Mutating a nanobody against a CDGSH iron-sulfur protein

The starting design is a 124-residue nanobody set against the loops and neighbouring strands of a CDGSH iron-sulfur domain-containing protein from Sphingobacteriaceae. Every structure and outcome here is computed, and no affinity has been measured.

Target sequence: MTKTKLTINENGSLRVEGEFEIVDKNGTPYGLDGRTVVSICRCGLSSKKPFCDGSHKGHFEHEAIAFDLPPKK

Starting nanobody: QVQLVESGGGLVQPGGSLRLSCAASGFTSNISVMAWFRQAPGKEREGVSWLNVRYGITTYVDSVKDRFTISRHNANNTVYLQMNMLKPEDTAIYYCAAVDANAVLDGNDEYSYWGQGTQVTVSS

A model of the two together, with the target as the first chain:
Amino acid sequence: MTKTKLTINENGSLRVEGEFEIVDKNGTPYGLDGRTVVSICRCGLSSKKPFCDGSHKGHFEHEAIAFDLPPKK
Amino acid sequence: QVQLVESGGGLVQPGGSLRLSCAASGFTSNISVMAWFRQAPGKEREGVSWLNVRYGITTYVDSVKDRFTISRHNANNTVYLQMNMLKPEDTAIYYCAAVDANAVLDGNDEYSYWGQGTQVTVSS
């Protein structure tokens, strides 16, 4: 049993690994060609959105240190 | 495959200028970012300047801002680093690096290609 893992990279992408589906605004799946690991853009500069193309390097800053969300009501 | 070859390093007096070149050869169509790094003796390698290939957006580490300029010549796949007002603390081996968009897509968050480096020495 594999939990899907999302990793926030410092100054970089959102890495997704495990079992997942990525769909567009209409619910249509993006073709992943059998990938179980992809990187998602967080910088807004990728030419392959929603996927990362590395454009964040030198152009995006985030320390990516985890914290607790406030209590859910 | 992509190969990166740096040139243009040397010995220069404080206040002087140098222009580094990074010639890229091979299959370069997937390169999304070109960058310059440097490593001084006994120190960690640090980023110096970045160029986004698609949009032409350039950025710099604060210590070189307004003194260094990164640029690209489309016709020969060469990236330059113009270094003006050089200081002794700019002394380092300078490396060119490039990012392959396909490797990043597959979860590899490292630079895909590195040159061998060129020495820049600033001393009186």

Numbering runs sequentially along each chain, without an antibody scheme. Of the binder's three recognition loops, CDR1 touches target Asp53 and Ser55, CDR2 lies against Leu45, Ser47 and the stretch from Ser55 to His59, and CDR3 reaches Arg15, Arg35, Ser39 and the loop from Phe51 to Lys57. This design is the first running best.

Problem: What does mutating binder aspartate 109 to glycine, in CDR3, do?

Solution: Predicted binding is essentially unchanged, and the running best stays. Gly109 gives up the hydrogen bond to target His56 and the salt bridge to Lys57, but keeps the backbone bond to Lys57. The aspartate side chain seems dispensable, perhaps offset by new packing on target His59 and Lys48.

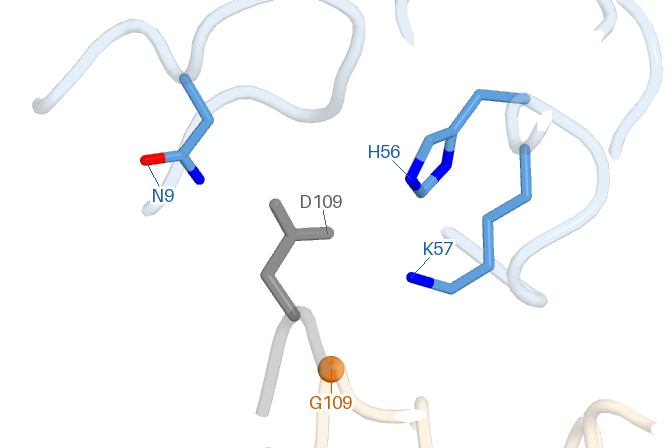
Aspartate 109 to glycine near target Asn9, His56 and Lys57, with the old side chain gray, the new orange and target residues blue. Throughout, dashed lines are the polar contacts of just the one model drawn; a bond that most other predictions lack is treated as absent in the text.

Problem: What about binder aspartate 109 to tryptophan?

Solution: The predicted effect is negative, so the mutation is dropped. The contacts change just as with glycine and do not explain the difference. A bulky ring may fit this polar site poorly.

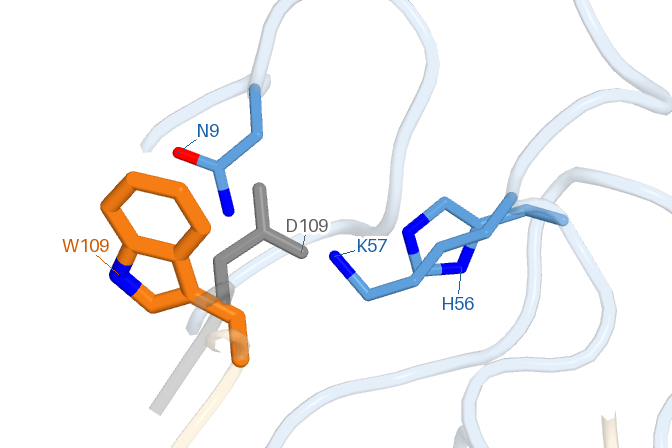
Aspartate 109 to tryptophan near target Asn9, His56 and Lys57.

Problem: How does the binder fare with threonine 59 to tyrosine in CDR2, plus aspartate 109 to glutamate?

Solution: The pair is predicted to strengthen binding and becomes the running best. Tyr59 still rests on target Gly58 and His59, without threonine's hydrogen bond. The longer Glu109 loses the Lys57 salt bridge but keeps His56, hydrogen-bonds to Ser13 and touches Asn9. That reach may outweigh contacts lost by binder Val33 and Ile57, though neither mutation can be credited alone.

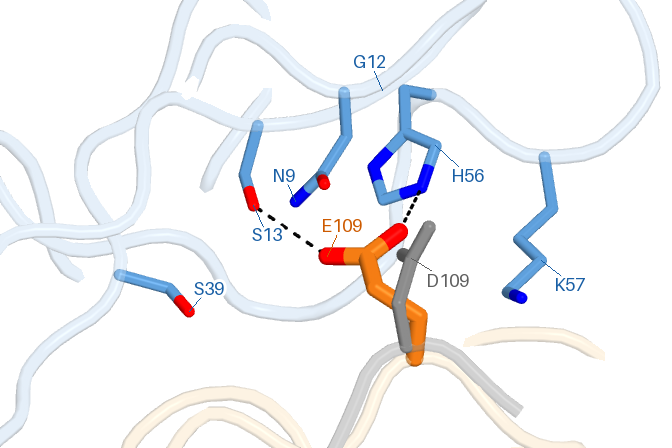
Aspartate 109 to glutamate near target Asn9, Ser13, His56 and Lys57.

Problem: What follows from binder asparagine 52 to tyrosine, in CDR2?

Solution: The predicted effect is neutral, and Asn52 stays. Tyrosine trades a hydrogen bond to target Ser55 for packing on Ser55 and His59 and a bond to the Lys57 backbone, apparently an even exchange.

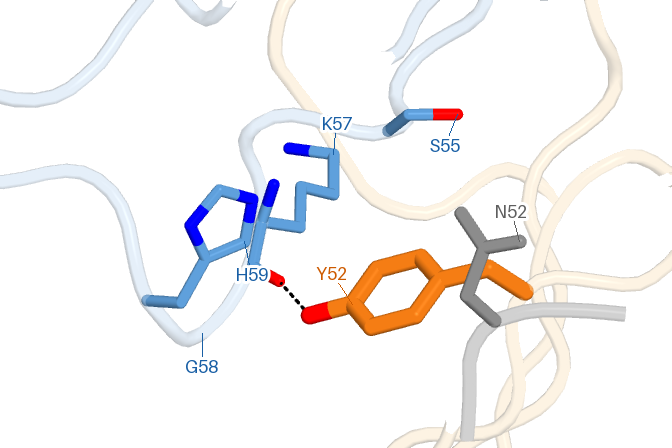
Asparagine 52 to tyrosine near target Ser55, Lys57, Gly58 and His59.

Problem: What happens with binder serine 32 to arginine in CDR1 and valine 99 to proline in CDR3?

Solution: This step is predicted to weaken binding greatly and is discarded. Ser32 had bonded to the target's Asp53 backbone, and Val99 had lain against Lys57. The variant cannot be placed reliably, so crowding by arginine or loop distortion by proline remains a guess.

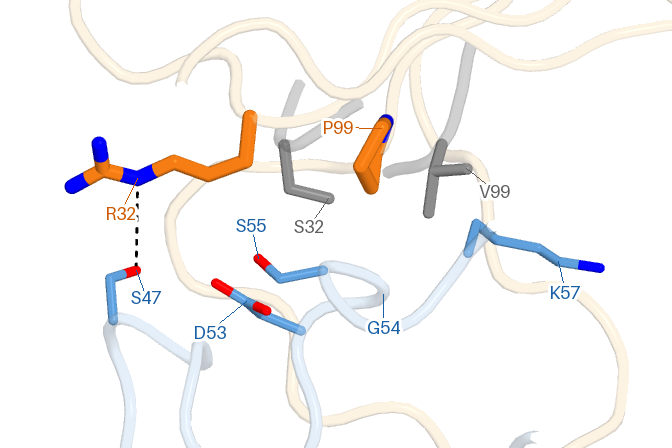
Serine 32 to arginine and valine 99 to proline near target Asp53, Ser55 and Lys57.

Problem: What comes of binder tyrosine 55 to leucine in CDR2, with valine 104 to methionine in CDR3?

Solution: The predicted effect is positive, and both enter the running best. Leu55 keeps the contact with target Leu45, whose backbone gains a hydrogen bond from binder Arg54. Met104, like valine, bonds through its backbone to Ser39 and covers Cys52, Asp53 and Gly54. Either nonpolar replacement may fit more snugly.

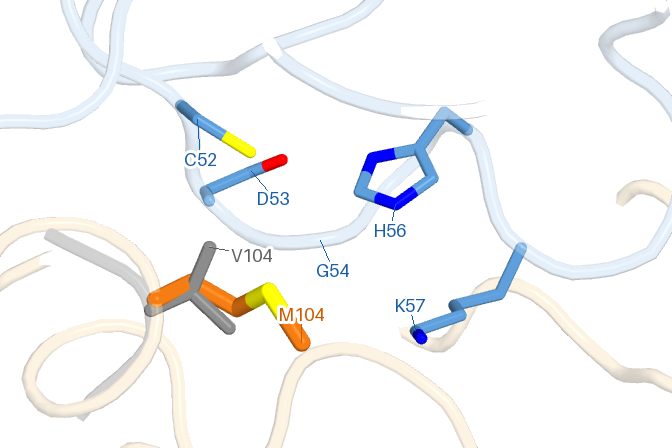
Valine 104 to methionine near target Cys52, Asp53 and Gly54.

Problem: What if the binder takes tyrosine 59 to threonine and glutamate 109 to aspartate?

Solution: This reversal is predicted to weaken binding, so Tyr59 and Glu109 remain. Thr59 regains its bond to the target's Gly58 backbone and Asp109 its Lys57 salt bridge, but the contacts with Asn9 and Ser13 vanish. The wider polar network, the aromatic ring, or both seem worth more.

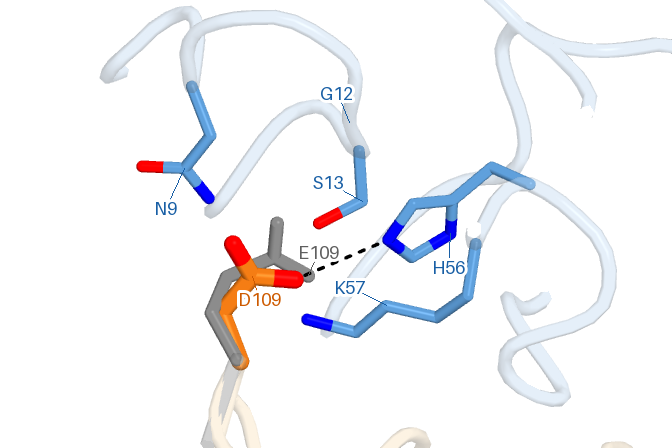
Glutamate 109 to aspartate near target Asn9, Ser13, His56 and Lys57.

Problem: How does binder leucine 105 to arginine, in CDR3, turn out?

Solution: The mutation is predicted to strengthen binding and joins the running best. Like leucine, Arg105 leans on target Phe51 and makes backbone hydrogen bonds with Ser39 and Cys52. Its long stem may stand in for leucine, but its charge lies near the similarly positive target Arg35, and the contacts do not explain the gain.

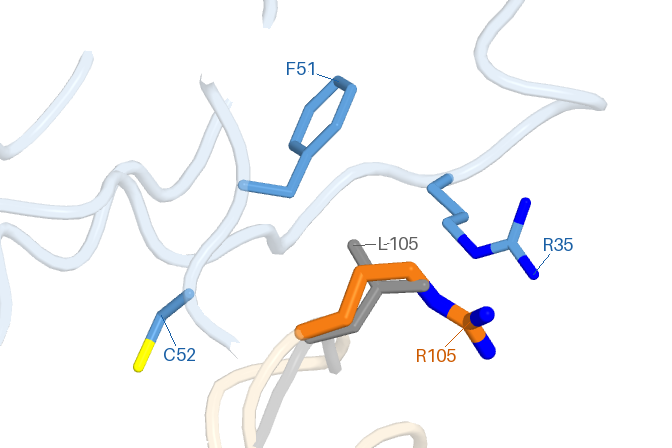
Leucine 105 to arginine near target Arg35, Phe51 and Cys52.

Problem: What do binder tyrosine 59 to leucine and methionine 104 to lysine do together?

Solution: The predicted effect is strongly negative, and neither is kept. No dependable bound arrangement emerges. Tyr59 had covered target Gly58 and His59, while Met104 had come to touch Lys57 as well. Losing the ring or putting a positive charge near Lys57 could be responsible.

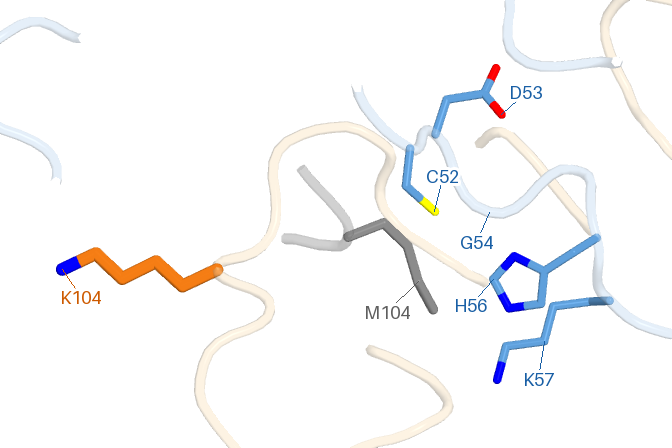
Methionine 104 to lysine, with the designs superimposed, near target Cys52, Asp53, Gly54 and Lys57.

Problem: What about binder tryptophan 50 to threonine in CDR2, with valine 99 to glutamine?

Solution: The pair is predicted to weaken binding sharply and is set aside. Trp50 had spanned target Lys57 and Gly58, whereas Thr50 reaches only Gly58. Gln99 keeps touching Lys57 and adds a hydrogen bond, which may be a poor substitute for nonpolar cover along the lysine's stem.

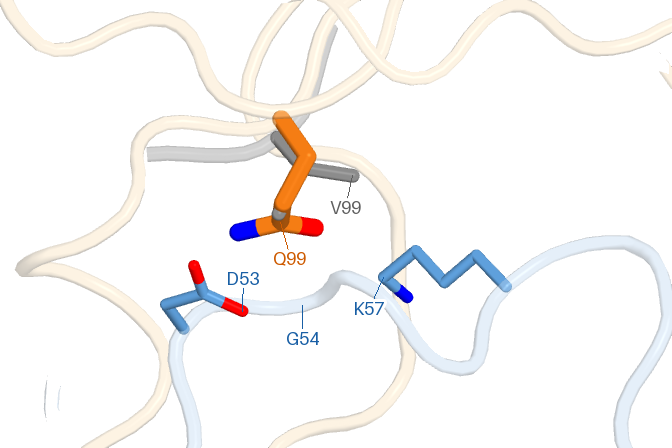
Valine 99 to glutamine near target Asp53, Gly54 and Lys57.

Problem: Where do binder serine 32 to asparagine and, in CDR3, aspartate 106 to tyrosine lead?

Solution: Their predicted effect is heavily negative, leaving the running best as it is. Asn32 adds hydrogen bonds to target Asp53 and Ser55. Tyr106 touches and hydrogen-bonds to Arg35 but cannot keep aspartate's salt bridge. The lost charge pairing is a plausible cause, though binder Glu109 also loses its bond to Asn9 while gaining a salt bridge to Lys57.

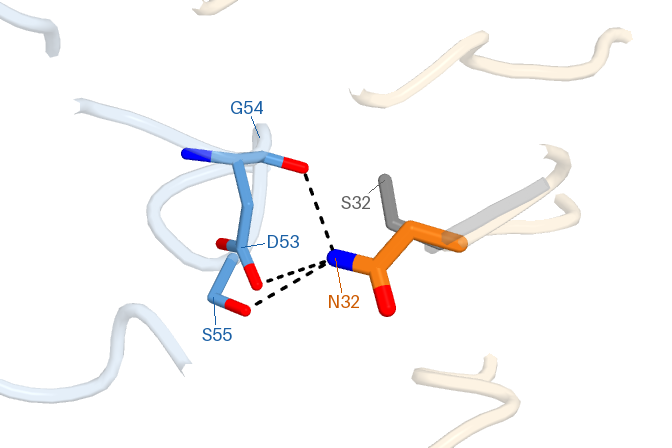
Serine 32 to asparagine near target Asp53, Gly54 and Ser55.

Problem: What results from binder valine 33 to leucine in CDR1 and glutamate 109 to leucine?

Solution: This step is predicted to weaken binding severely and is not retained. The variant's placement is uncertain. Val33 had only grazed the target, while Glu109 had hydrogen-bonded to Asn9, Ser13 and His56, which a leucine side chain cannot do. Since glycine was tolerated earlier, nonpolar bulk at either position may also matter.

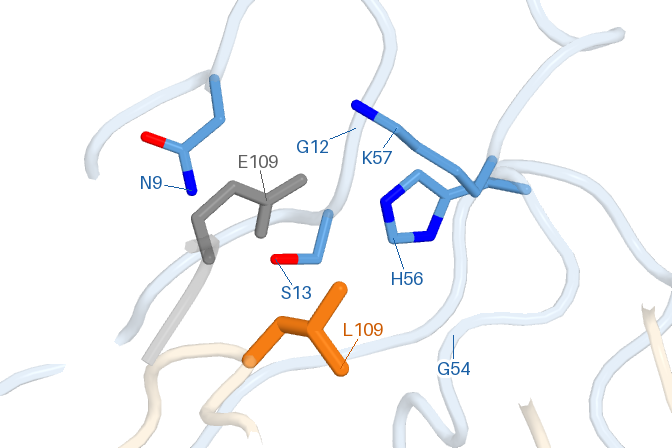
Glutamate 109 to leucine near target Asn9, Ser13, His56 and Lys57.

Problem: How do binder leucine 55 to valine and, in CDR3, glycine 107 to proline fare?

Solution: The predicted effect is negative by a wide margin, and both are dropped. The shorter Val55 loses steady contact with target Leu45. The binder shifts: Pro107 meets Cys52 and Lys57 instead of bonding to Arg15, and Met104 leaves Ser39, Cys52 and Asp53. Proline's rigid backbone may reshape CDR3.

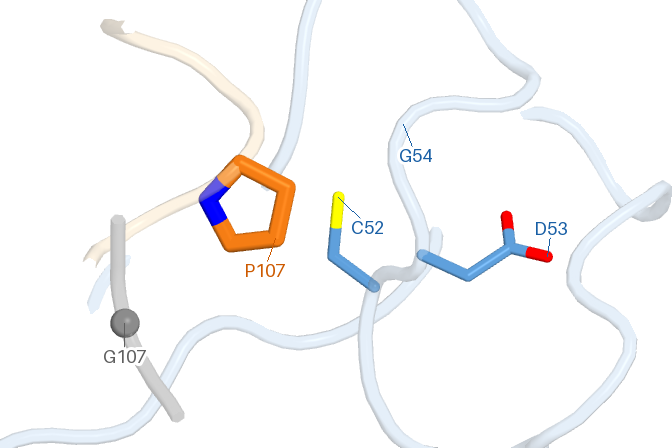
Glycine 107 to proline, with the designs superimposed, near target Cys52, Asp53 and Gly54.

Problem: What happens with binder tryptophan 50 to methionine and valine 99 to histidine?

Solution: The pair is predicted to weaken binding greatly and goes no further. No trustworthy docking remains. Both original residues had pressed against target Lys57, again suggesting that its nonpolar cover matters.

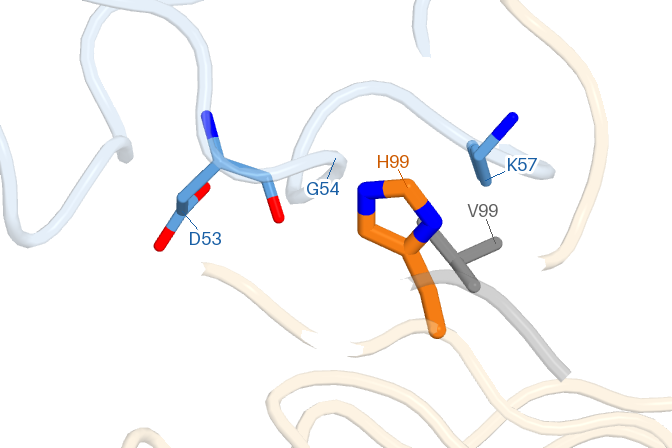
Valine 99 to histidine near target Asp53, Gly54 and Lys57.

Problem: What comes of binder tyrosine 59 to glutamate with glycine 107 to tryptophan?

Solution: The running best stands, as the predicted effect is strongly negative. Glu59 still touches target Gly58 and His59. Trp107 lies on Arg15 instead of bonding to it, and binder Met104 and Arg105 lose their backbone bonds to Ser39, perhaps because the ring pushes CDR3 off the strand.

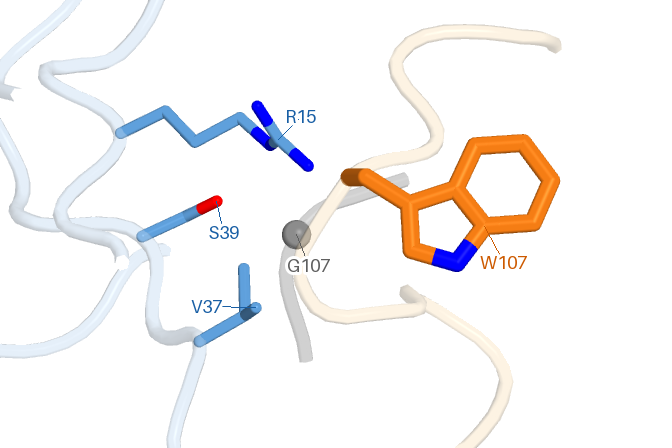
Glycine 107 to tryptophan near target Arg15, Val37 and Ser39.

Problem: And binder tyrosine 59 to histidine with glycine 107 to leucine?

Solution: These are predicted to weaken binding a great deal and are discarded. Binder His59 keeps tyrosine's partners, but Leu107 makes no lasting contact. Backbone bonds from Met104 to target Ser39 and from Arg105 to Cys52 disappear. There may be little room at 107, although that position never changes alone.

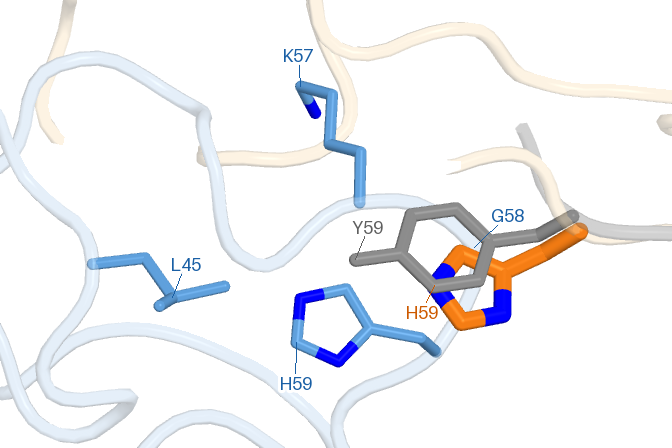
Tyrosine 59 to histidine near target Leu45, Lys57, Gly58 and His59.

The overall best carries tyrosine 55 to leucine, threonine 59 to tyrosine, valine 104 to methionine, leucine 105 to arginine and aspartate 109 to glutamate. It is predicted to bind far more strongly than the start, with a confidently modelled interface.

Final nanobody: QVQLVESGGGLVQPGGSLRLSCAASGFTSNISVMAWFRQAPGKEREGVSWLNVRLGITYYVDSVKDRFTISRHNANNTVYLQMNMLKPEDTAIYYCAAVDANAMRDGNEEYSYWGQGTQVTVSS

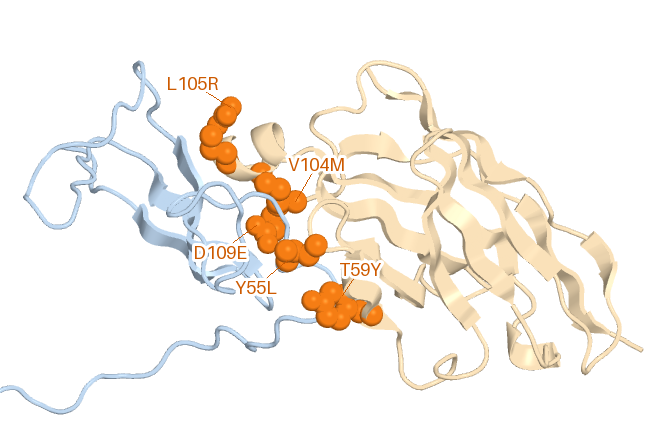
The final complex, target pale blue and binder pale orange, with side chains that differ from the start as orange spheres.

For this target, the predictions favor a CDR3 held by backbone bonds to Ser39, Cys52 and Arg15, with nonpolar methionine at binder position 104, arginine at 105 and glycine at 107. They favor acidic side chains at 106, facing target Arg35, and at 109, where glutamate reaches Asn9, Ser13 and His56. Binder Trp50, Val99 and Tyr59 supply aromatic and nonpolar cover for target Lys57 to His59, Leu55 meets target Leu45, and small Ser32 bonds to the Asp53 backbone.

The predictions argue against bulky nonpolar residues at binder position 109, proline or large side chains at 107, removing the charge at 106, adding one at 104, and replacing Trp50 and Val99. Most of these cautions rest on paired mutations, so the blame on any single position is an inference.